The starting design is a nanobody of 119 residues, and the model finds no settled way to seat it on its target, a monooxygenase from Actinomycetes. Every structure and outcome here is computed, and none comes from a binding experiment.

Target sequence: MSVEDTPDASEITFVNRFTVHAEPEEFERVFADTAAFMTRQPGFVQHTLVRHAVKPDSYVNIARWRSEADLQLAVRQPEFQAHAAVLRTVSTSEPNVYRPVQERVSGGDGPGGR

Starting nanobody: QVQLVETGGGLVQPGGSLRLSCAASGFTFSSSAMGWARQVPGKGLEWVSRILFYAFIYYQDSVKGRFTISRDNAKSTVYLQMNSLKPEDTAVYYCAKLKSYNDLENALWGQGTQVTVSS

Folding the sequences together gives this model.
């Protein structure tokens, strides 16, 4: 890996596990407000919020960003911090940052491969 | 050469406040997860708080509402504001750099600063 040729432009996967302490519908409304803000930010690619198939208070958000720098710019904004504060009133979170190592999609070889 | 230098410890009465600072150098501070841990006599080392970016924050239950972690990326400094201090908060407090938010086993530590809460 070349240090000079490897700016922090690599795509990341942000995974945030939630334990929900309020009604699931309330958490989902609060999360949707946060997601509406995040989906407008430069560098956002996509996300999926999933609920555990058996444990109704366990959720995971899986989000893709074009770079860690883009995610950092989004989360430093006061509007995000306000959303995060509301989320903390209804849940406890465990955020993680991952880098893609392998990716497969049905019918294609990756982004722009068609 | 990662360097973490803690300041701001001292002796304070119960109910008082202290602000710990950790000046960091030798790495890309703005993208690093940072934290505070403490060595409480008889309990071993325990995490107090962690921060990723400006918004992803963890607090141990015993300090929620009393302690606030923050960071200033322009100054490469992480802070711990400690309010409503109790005698059980007496410990050596360590600043930590994590390689990632969940990689607690590979943290790099400062030398620590003593906090003593006593009448």
């Amino acid at each position: 890996m070349s240090v000079e040729d490897t700016p922090d432009a690599s795509e990341i996967t942000f995974v945030n596990r939630f334990t929900v302490h309020a009604e699931p519908e309330e958490f989902e409304r609060v999360f949707a407000d946060t997601a509406a803000f995040m989906t407008r930010q430069p560098g956002f690619v996509q996300h999926t919020l999933v609920r555990h198939a058996v444990k109704p208070d366990s959720y995971v958000n899986i989000a893709r960003w074009r770079s860690e720098a883009d995610l950092q710019l989004a989360v430093r904004q006061p509007e995000f911090q306000a959303h995060a504060a509301v989320l903390r009133t209804v849940s406890t979170s465990e955020p993680n940052v991952y880098r893609p190592v392998q990716e497969r999609v049905s019918g294609g070889d990756g982004p722009g491969g068609r | 050469q990662v360097q973490l230098v803690e300041t701001g410890g001292g002796l304070v009465q119960p109910g008082g406040s202290l602000r710990l600072s950790c000046a960091a150098s030798g790495f890309t501070f703005s993208s690093s997860a940072m934290g505070w841990a403490r060595q409480v006599p008889g309990k071993g080392l325990e995490w107090v708080s962690r921060i990723l970016f400006y918004a992803f924050i963890y607090y141990q239950d015993s300090v929620k509402g009393r302690f606030t972690i923050s960071r200033d990326n322009a100054k490469s400094t992480v802070y711990l504001q400690m309010n409503s201090l109790k005698p059980e908060d007496t410990a050596v407090y360590y600043c930590a750099k994590l390689k990632s938010y969940n990689d607690l086993e590979n943290a790099l530590w400062g030398q620590g600063t003593q906090v003593t809460v006593s009448s």

Residues are numbered sequentially along each chain, not by an antibody scheme. Each variant is compared with the parent sequence, the best design up to that point.

What happens when Phe56Trp enlarges a ring in the binder's CDR2? Computed binding goes up, and this variant becomes the parent sequence. The nanobody now takes a defined position, with Trp56 against target Phe14, Val75, Phe80 and Pro95. This nonpolar patch spans strands and helices and plausibly suits an aromatic ring, though there are no reliable earlier contacts to compare.

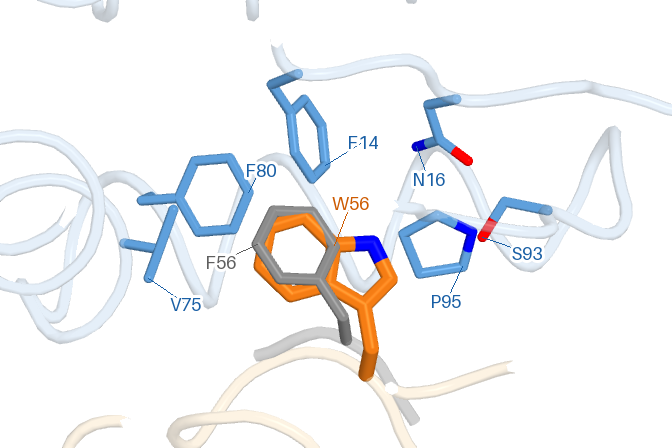
Phe56Trp near target Phe14, Val75, Phe80 and Pro95, with the old side chain gray, the new one orange and the target's residues blue. Throughout, dashed lines are the polar contacts of just the one model drawn; the text counts only contacts that most of the models share.

Does it matter if Leu108Ala shortens a side chain in CDR3? The variant is far less likely to bind, by the model. Leu108 has no consistent contact with the target, yet alanine leaves the nanobody without a reliable placement. The contacts do not explain this; perhaps leucine supports the loop's shape.

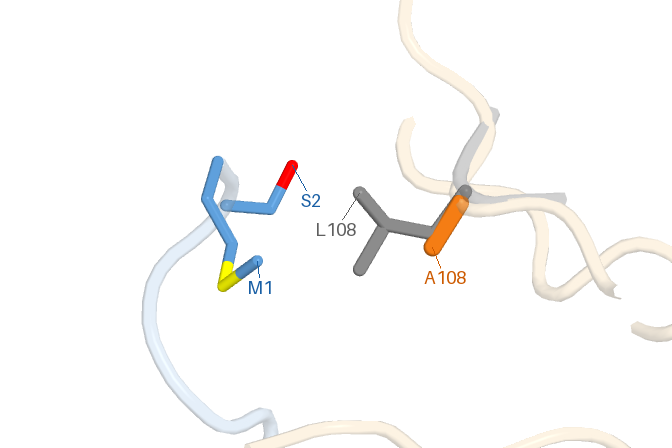
Leu108Ala laid onto the parent's pose, with target Met1 and Ser2.

How does the design respond to Phe27Lys in CDR1 together with Tyr101Trp in CDR3? Predicted binding is stronger, and both mutations are carried forward. Phe27 only grazes target Glu4, and Lys27 has no lasting partner. Where Tyr101 rests on target Pro95, the broader Trp101 also covers Glu94, and its backbone hydrogen-bonds to target Asn96. Binder Asn102 trades a hydrogen bond to the target's Pro95 backbone for one to Glu94. Wider coverage of this strand may help, but neither mutation can be credited alone.

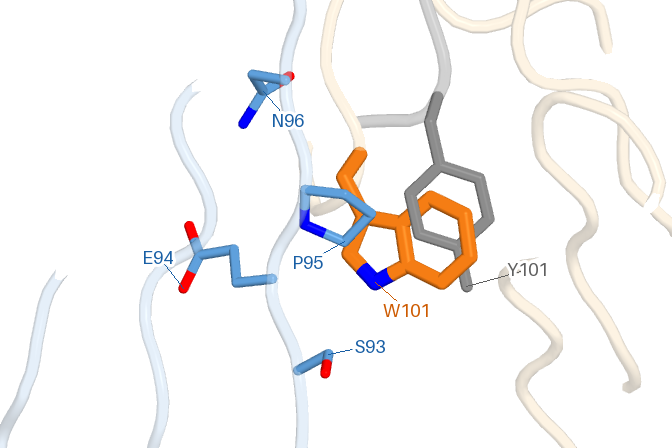
Tyr101Trp beside target Ser93, Glu94, Pro95 and Asn96.

What does a ring do in CDR1, introduced by Ser30Tyr? Computed binding goes down. Tyr30 keeps serine's backbone hydrogen bond to target Gln72 and adds packing against target Pro7 and Gln72. Those contacts do not account for the decline, although a bulky residue may strain the loop.

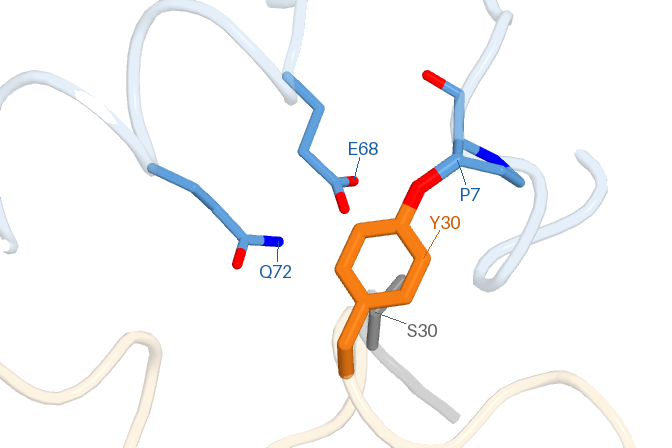
Ser30Tyr with target Pro7, Glu68 and Gln72.

How does a flexible chain compare with the ring, in Trp56Met? The mutation is predicted to weaken binding. Methionine still meets target Phe14, Val75 and Pro95 but misses Phe80, and the nanobody shifts. Binder Ala55 moves from target Val75 to Gln81, while binder Ser31 and Phe53 lose hold of target Glu68. A slender chain probably fills the patch less well.

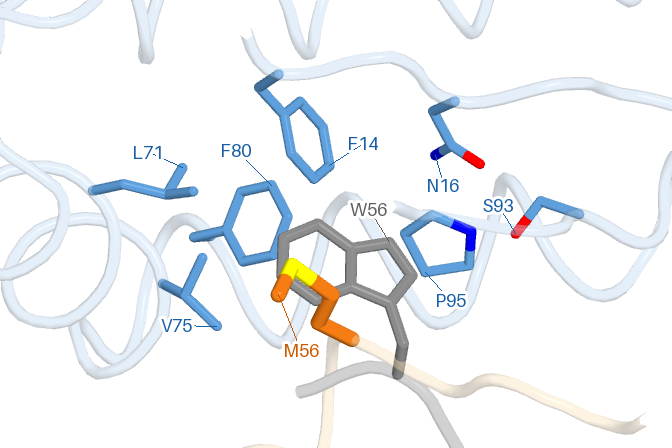
Trp56Met among target Phe14, Val75, Phe80 and Pro95.

And a branched chain, in Trp56Leu? Predicted binding is weaker here too. Leucine retains target Phe14 and Pro95 but gives up Val75 and Phe80. As the pose moves, binder Leu52 leaves target Pro95 for Gln72 and Val75, binder Arg50 hydrogen-bonds to target Asn96, and binder Ser31 and Phe53 again part from target Glu68. Being hydrophobic seems insufficient at position 56.

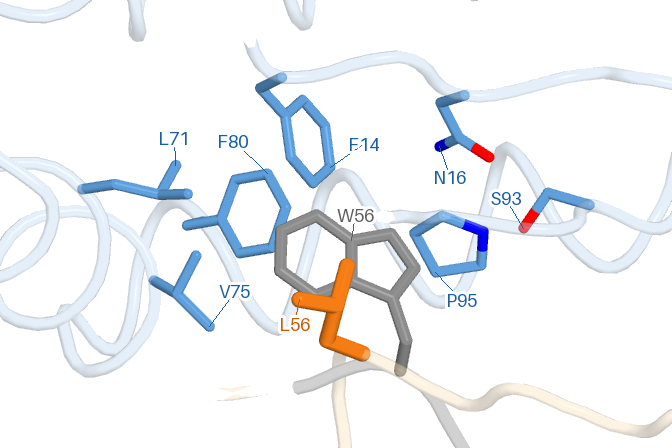
Trp56Leu among target Phe14, Val75, Phe80 and Pro95.

What comes of pairing Leu52Phe with Tyr54Thr in CDR2? Computed binding drops sharply. In the parent sequence, Leu52 lies against target Pro95 and Tyr54 against target Arg76, whereas the variant cannot be placed with confidence. Crowding at 52, the missing ring at 54, or both could be responsible.

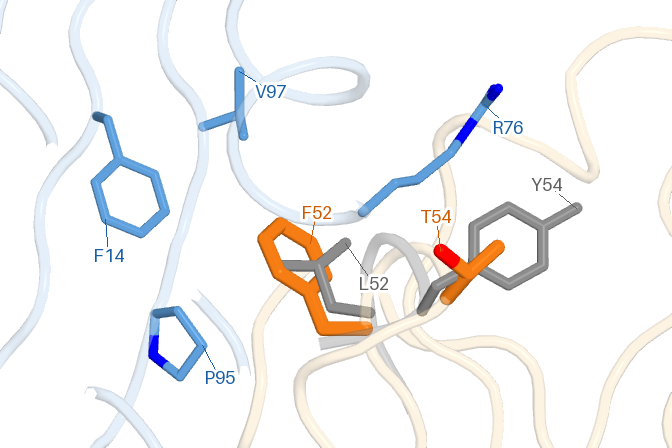
Leu52Phe and Tyr54Thr with target Phe14, Arg76, Pro95 and Val97.

What if position 52 alone changes, through Leu52Val? This is computed to be highly unfavorable. Leucine's contact with target Pro95 gives way to an uncertain pose. Valine is shorter and branches nearer the backbone, so reach and shape may both matter.

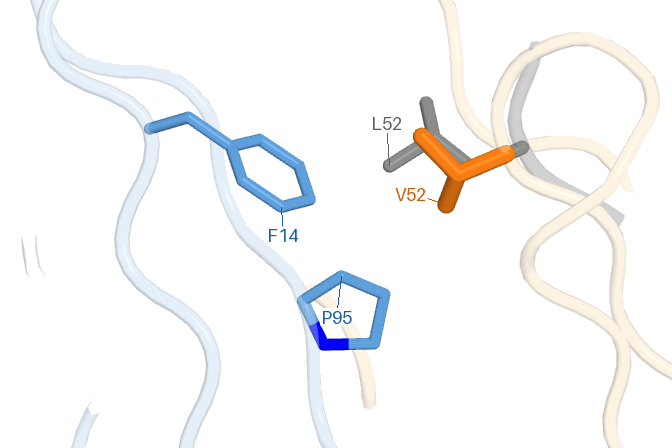
Leu52Val near target Phe14 and Pro95.

How does a long, charged side chain fare there, with Leu52Arg? The variant is less likely to bind, by the model. Arginine preserves the packing against target Pro95 and adds a hydrogen bond to its backbone, but binder Trp56 loses target Val75. The new bond may not repay the cost of bringing a charge beside a nonpolar patch.

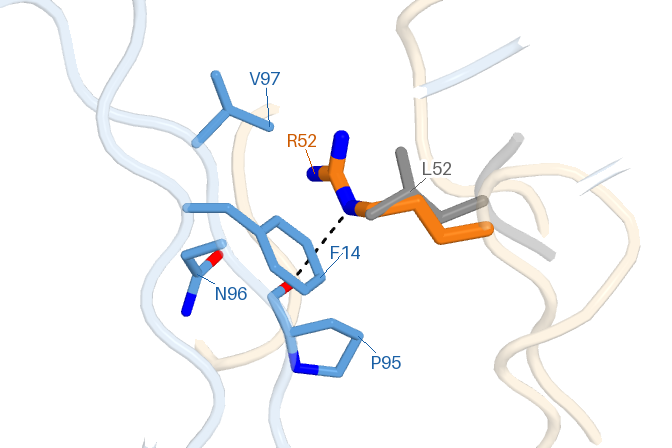
Leu52Arg with target Phe14, Pro95, Asn96 and Val97.

What happens when Trp56Phe restores the starting residue? Computed binding goes up, and Phe56 enters the parent sequence. Like tryptophan, it touches target Phe14, Val75, Phe80 and Pro95, so the contacts offer no explanation. The preference ran the other way before Phe27Lys and Tyr101Trp, which suggests that the better ring depends on the rest of the binder.

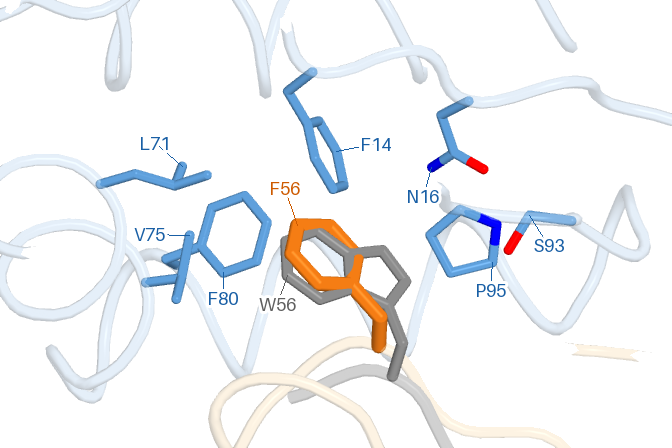
Trp56Phe among target Phe14, Val75, Phe80 and Pro95.

What follows when Trp101Asn puts a small polar residue in CDR3? Predicted binding is much weaker. In the current parent, Trp101 covers target Glu94 and Pro95 and hydrogen-bonds to the backbone of target Ser93. With asparagine no dependable pose emerges, probably because a small amide cannot replace the broad ring surface.

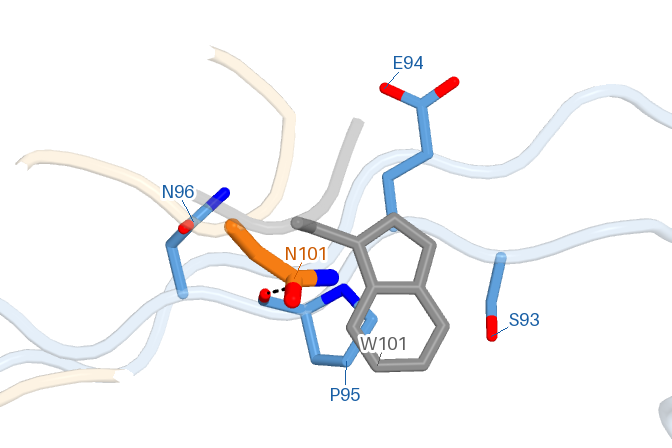
Trp101Asn beside target Ser93, Glu94, Pro95 and Asn96.

Does swapping one hydrophobic residue for another, Phe53Leu, make a difference? Computed binding falls steeply. Phe53 sits against target Glu68, Leu71, Gln72 and Val97; leucine keeps Leu71 and Gln72 and picks up Phe14, but loses Glu68 and Val97. Binder Ser31 also loses its hydrogen bond to target Glu68, while the backbone of binder Trp101 gains one to target Asn96. The ring appears to fit better between helix and strand.

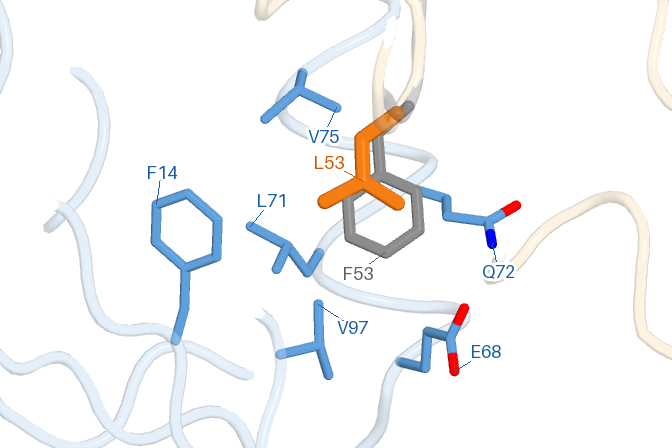
Phe53Leu with target Phe14, Glu68, Leu71, Gln72 and Val97.

What does Ile57Asp do, placing an acid near target Arg88? It is predicted to weaken binding greatly. Isoleucine lies along that arginine, whereas aspartate scarcely reaches it, and binder Asn102 gains contact with target Glu94. Nonpolar packing apparently matters more here than an opposite charge on a short side chain.

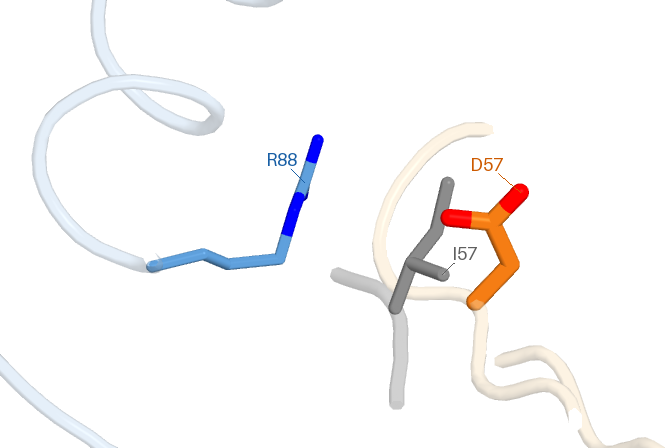
Ile57Asp next to target Arg88.

What about exchanging a ring for a positive charge, with Tyr54Arg? By the model, binding becomes far less likely. Tyrosine leans on target Arg76, while the variant has no convincing placement. Losing the ring's packing and bringing like charges together are both plausible causes.

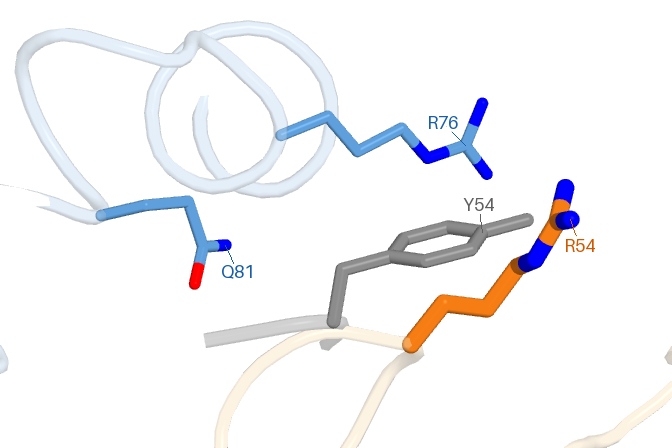
Tyr54Arg near target Arg76 and Gln81.

Does the conservative CDR3 mutation Leu104Met change anything? It is computed to be favorable and joins the parent sequence. Neither leucine nor methionine holds a steady contact with the target, so the interface leaves this unexplained. An indirect effect on the loop is possible.

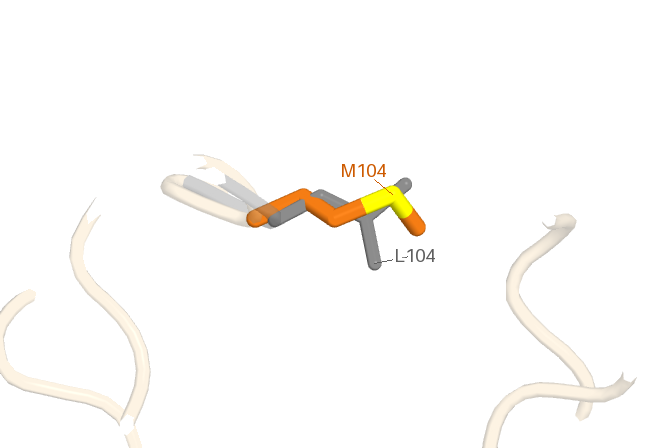
Leu104Met, with no target residue near enough to be drawn.

How do Tyr54Thr and Ile57Leu act together? Predicted binding is far weaker. Thr54 exchanges tyrosine's packing on target Arg76 for a hydrogen bond to target Gln81, and its backbone bonds to Gln81 and Arg88. Leu57, like isoleucine, contacts target Arg88. The nanobody shifts, bringing its Thr28 against target Asp5 with a hydrogen bond, and its Phe53 onto target Val75. Meanwhile binder Ser30 and Ser31 lose their hydrogen bonds to target Gln72 and Glu68, and binder Leu52 leaves target Pro95. The new contacts seem a poor trade, though the mutations' effects cannot be separated.

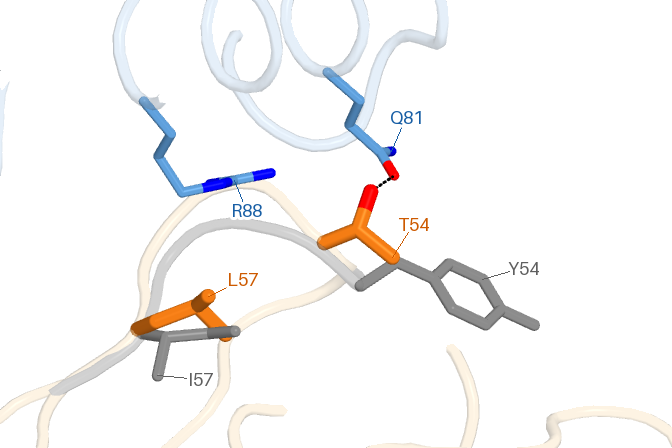
Tyr54Thr and Ile57Leu with target Gln81 and Arg88, the old binder laid onto the new pose.

What is the effect of a polar amide at position 53, through Phe53Asn? Computed binding goes down by a wide margin. Phenylalanine bridges target Glu68, Leu71, Gln72 and Val97, but with asparagine the model cannot settle on a pose. Taken with the leucine variant, this points to a need for a large, flat, nonpolar side chain.

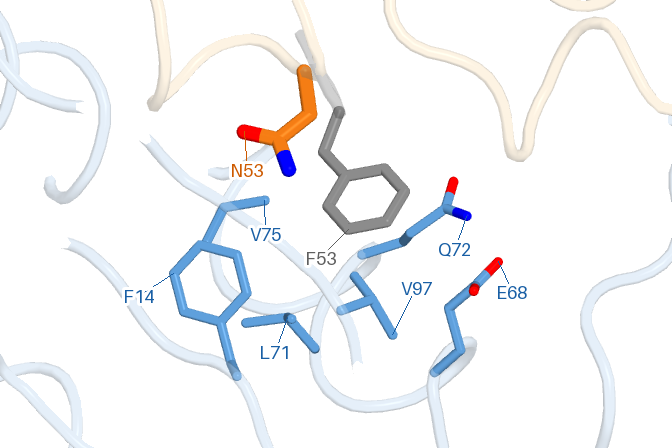
Phe53Asn laid onto the parent's pose, with target Glu68, Leu71, Gln72 and Val97.

The best design overall carries Phe27Lys, Tyr101Trp and Leu104Met, with phenylalanine back at position 56. Its predicted binding is far stronger than the starting design's, although the modelled interface is only moderately certain.

Final nanobody: QVQLVETGGGLVQPGGSLRLSCAASGKTFSSSAMGWARQVPGKGLEWVSRILFYAFIYYQDSVKGRFTISRDNAKSTVYLQMNSLKPEDTAVYYCAKLKSWNDMENALWGQGTQVTVSS

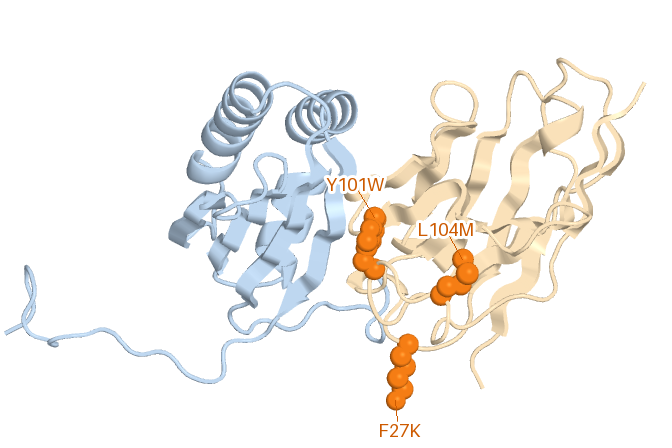
The whole final complex, with the target pale blue, the binder pale orange and side chains that differ from the start as orange spheres.

So what does this target want from a binder? The predictions favor an aromatic, largely nonpolar CDR2. Binder Phe53 spans target Leu71 and Val97, and a ring at 56, phenylalanine in the final background, covers target Phe14, Val75, Phe80 and Pro95. Around them, binder Leu52 suits target Pro95, while binder Tyr54 and Ile57 lie against target Arg76 and Arg88. In CDR3, a large aromatic at 101 is favored over target Glu94 and Pro95, along with methionine at 104, which has no steady target contact. In CDR1, the small polar Ser30 and Ser31 supply hydrogen bonds to target Asp5, Gln72 and Glu68.

The predictions argue against removing the binder's rings at 53, 54, 56 or 101, against the charges tried at 52, 54 and 57, and against a bulky ring at 30 or a shorter side chain at 52 or 108. They favor preserving well-fitted packing over adding hydrogen bonds at its expense.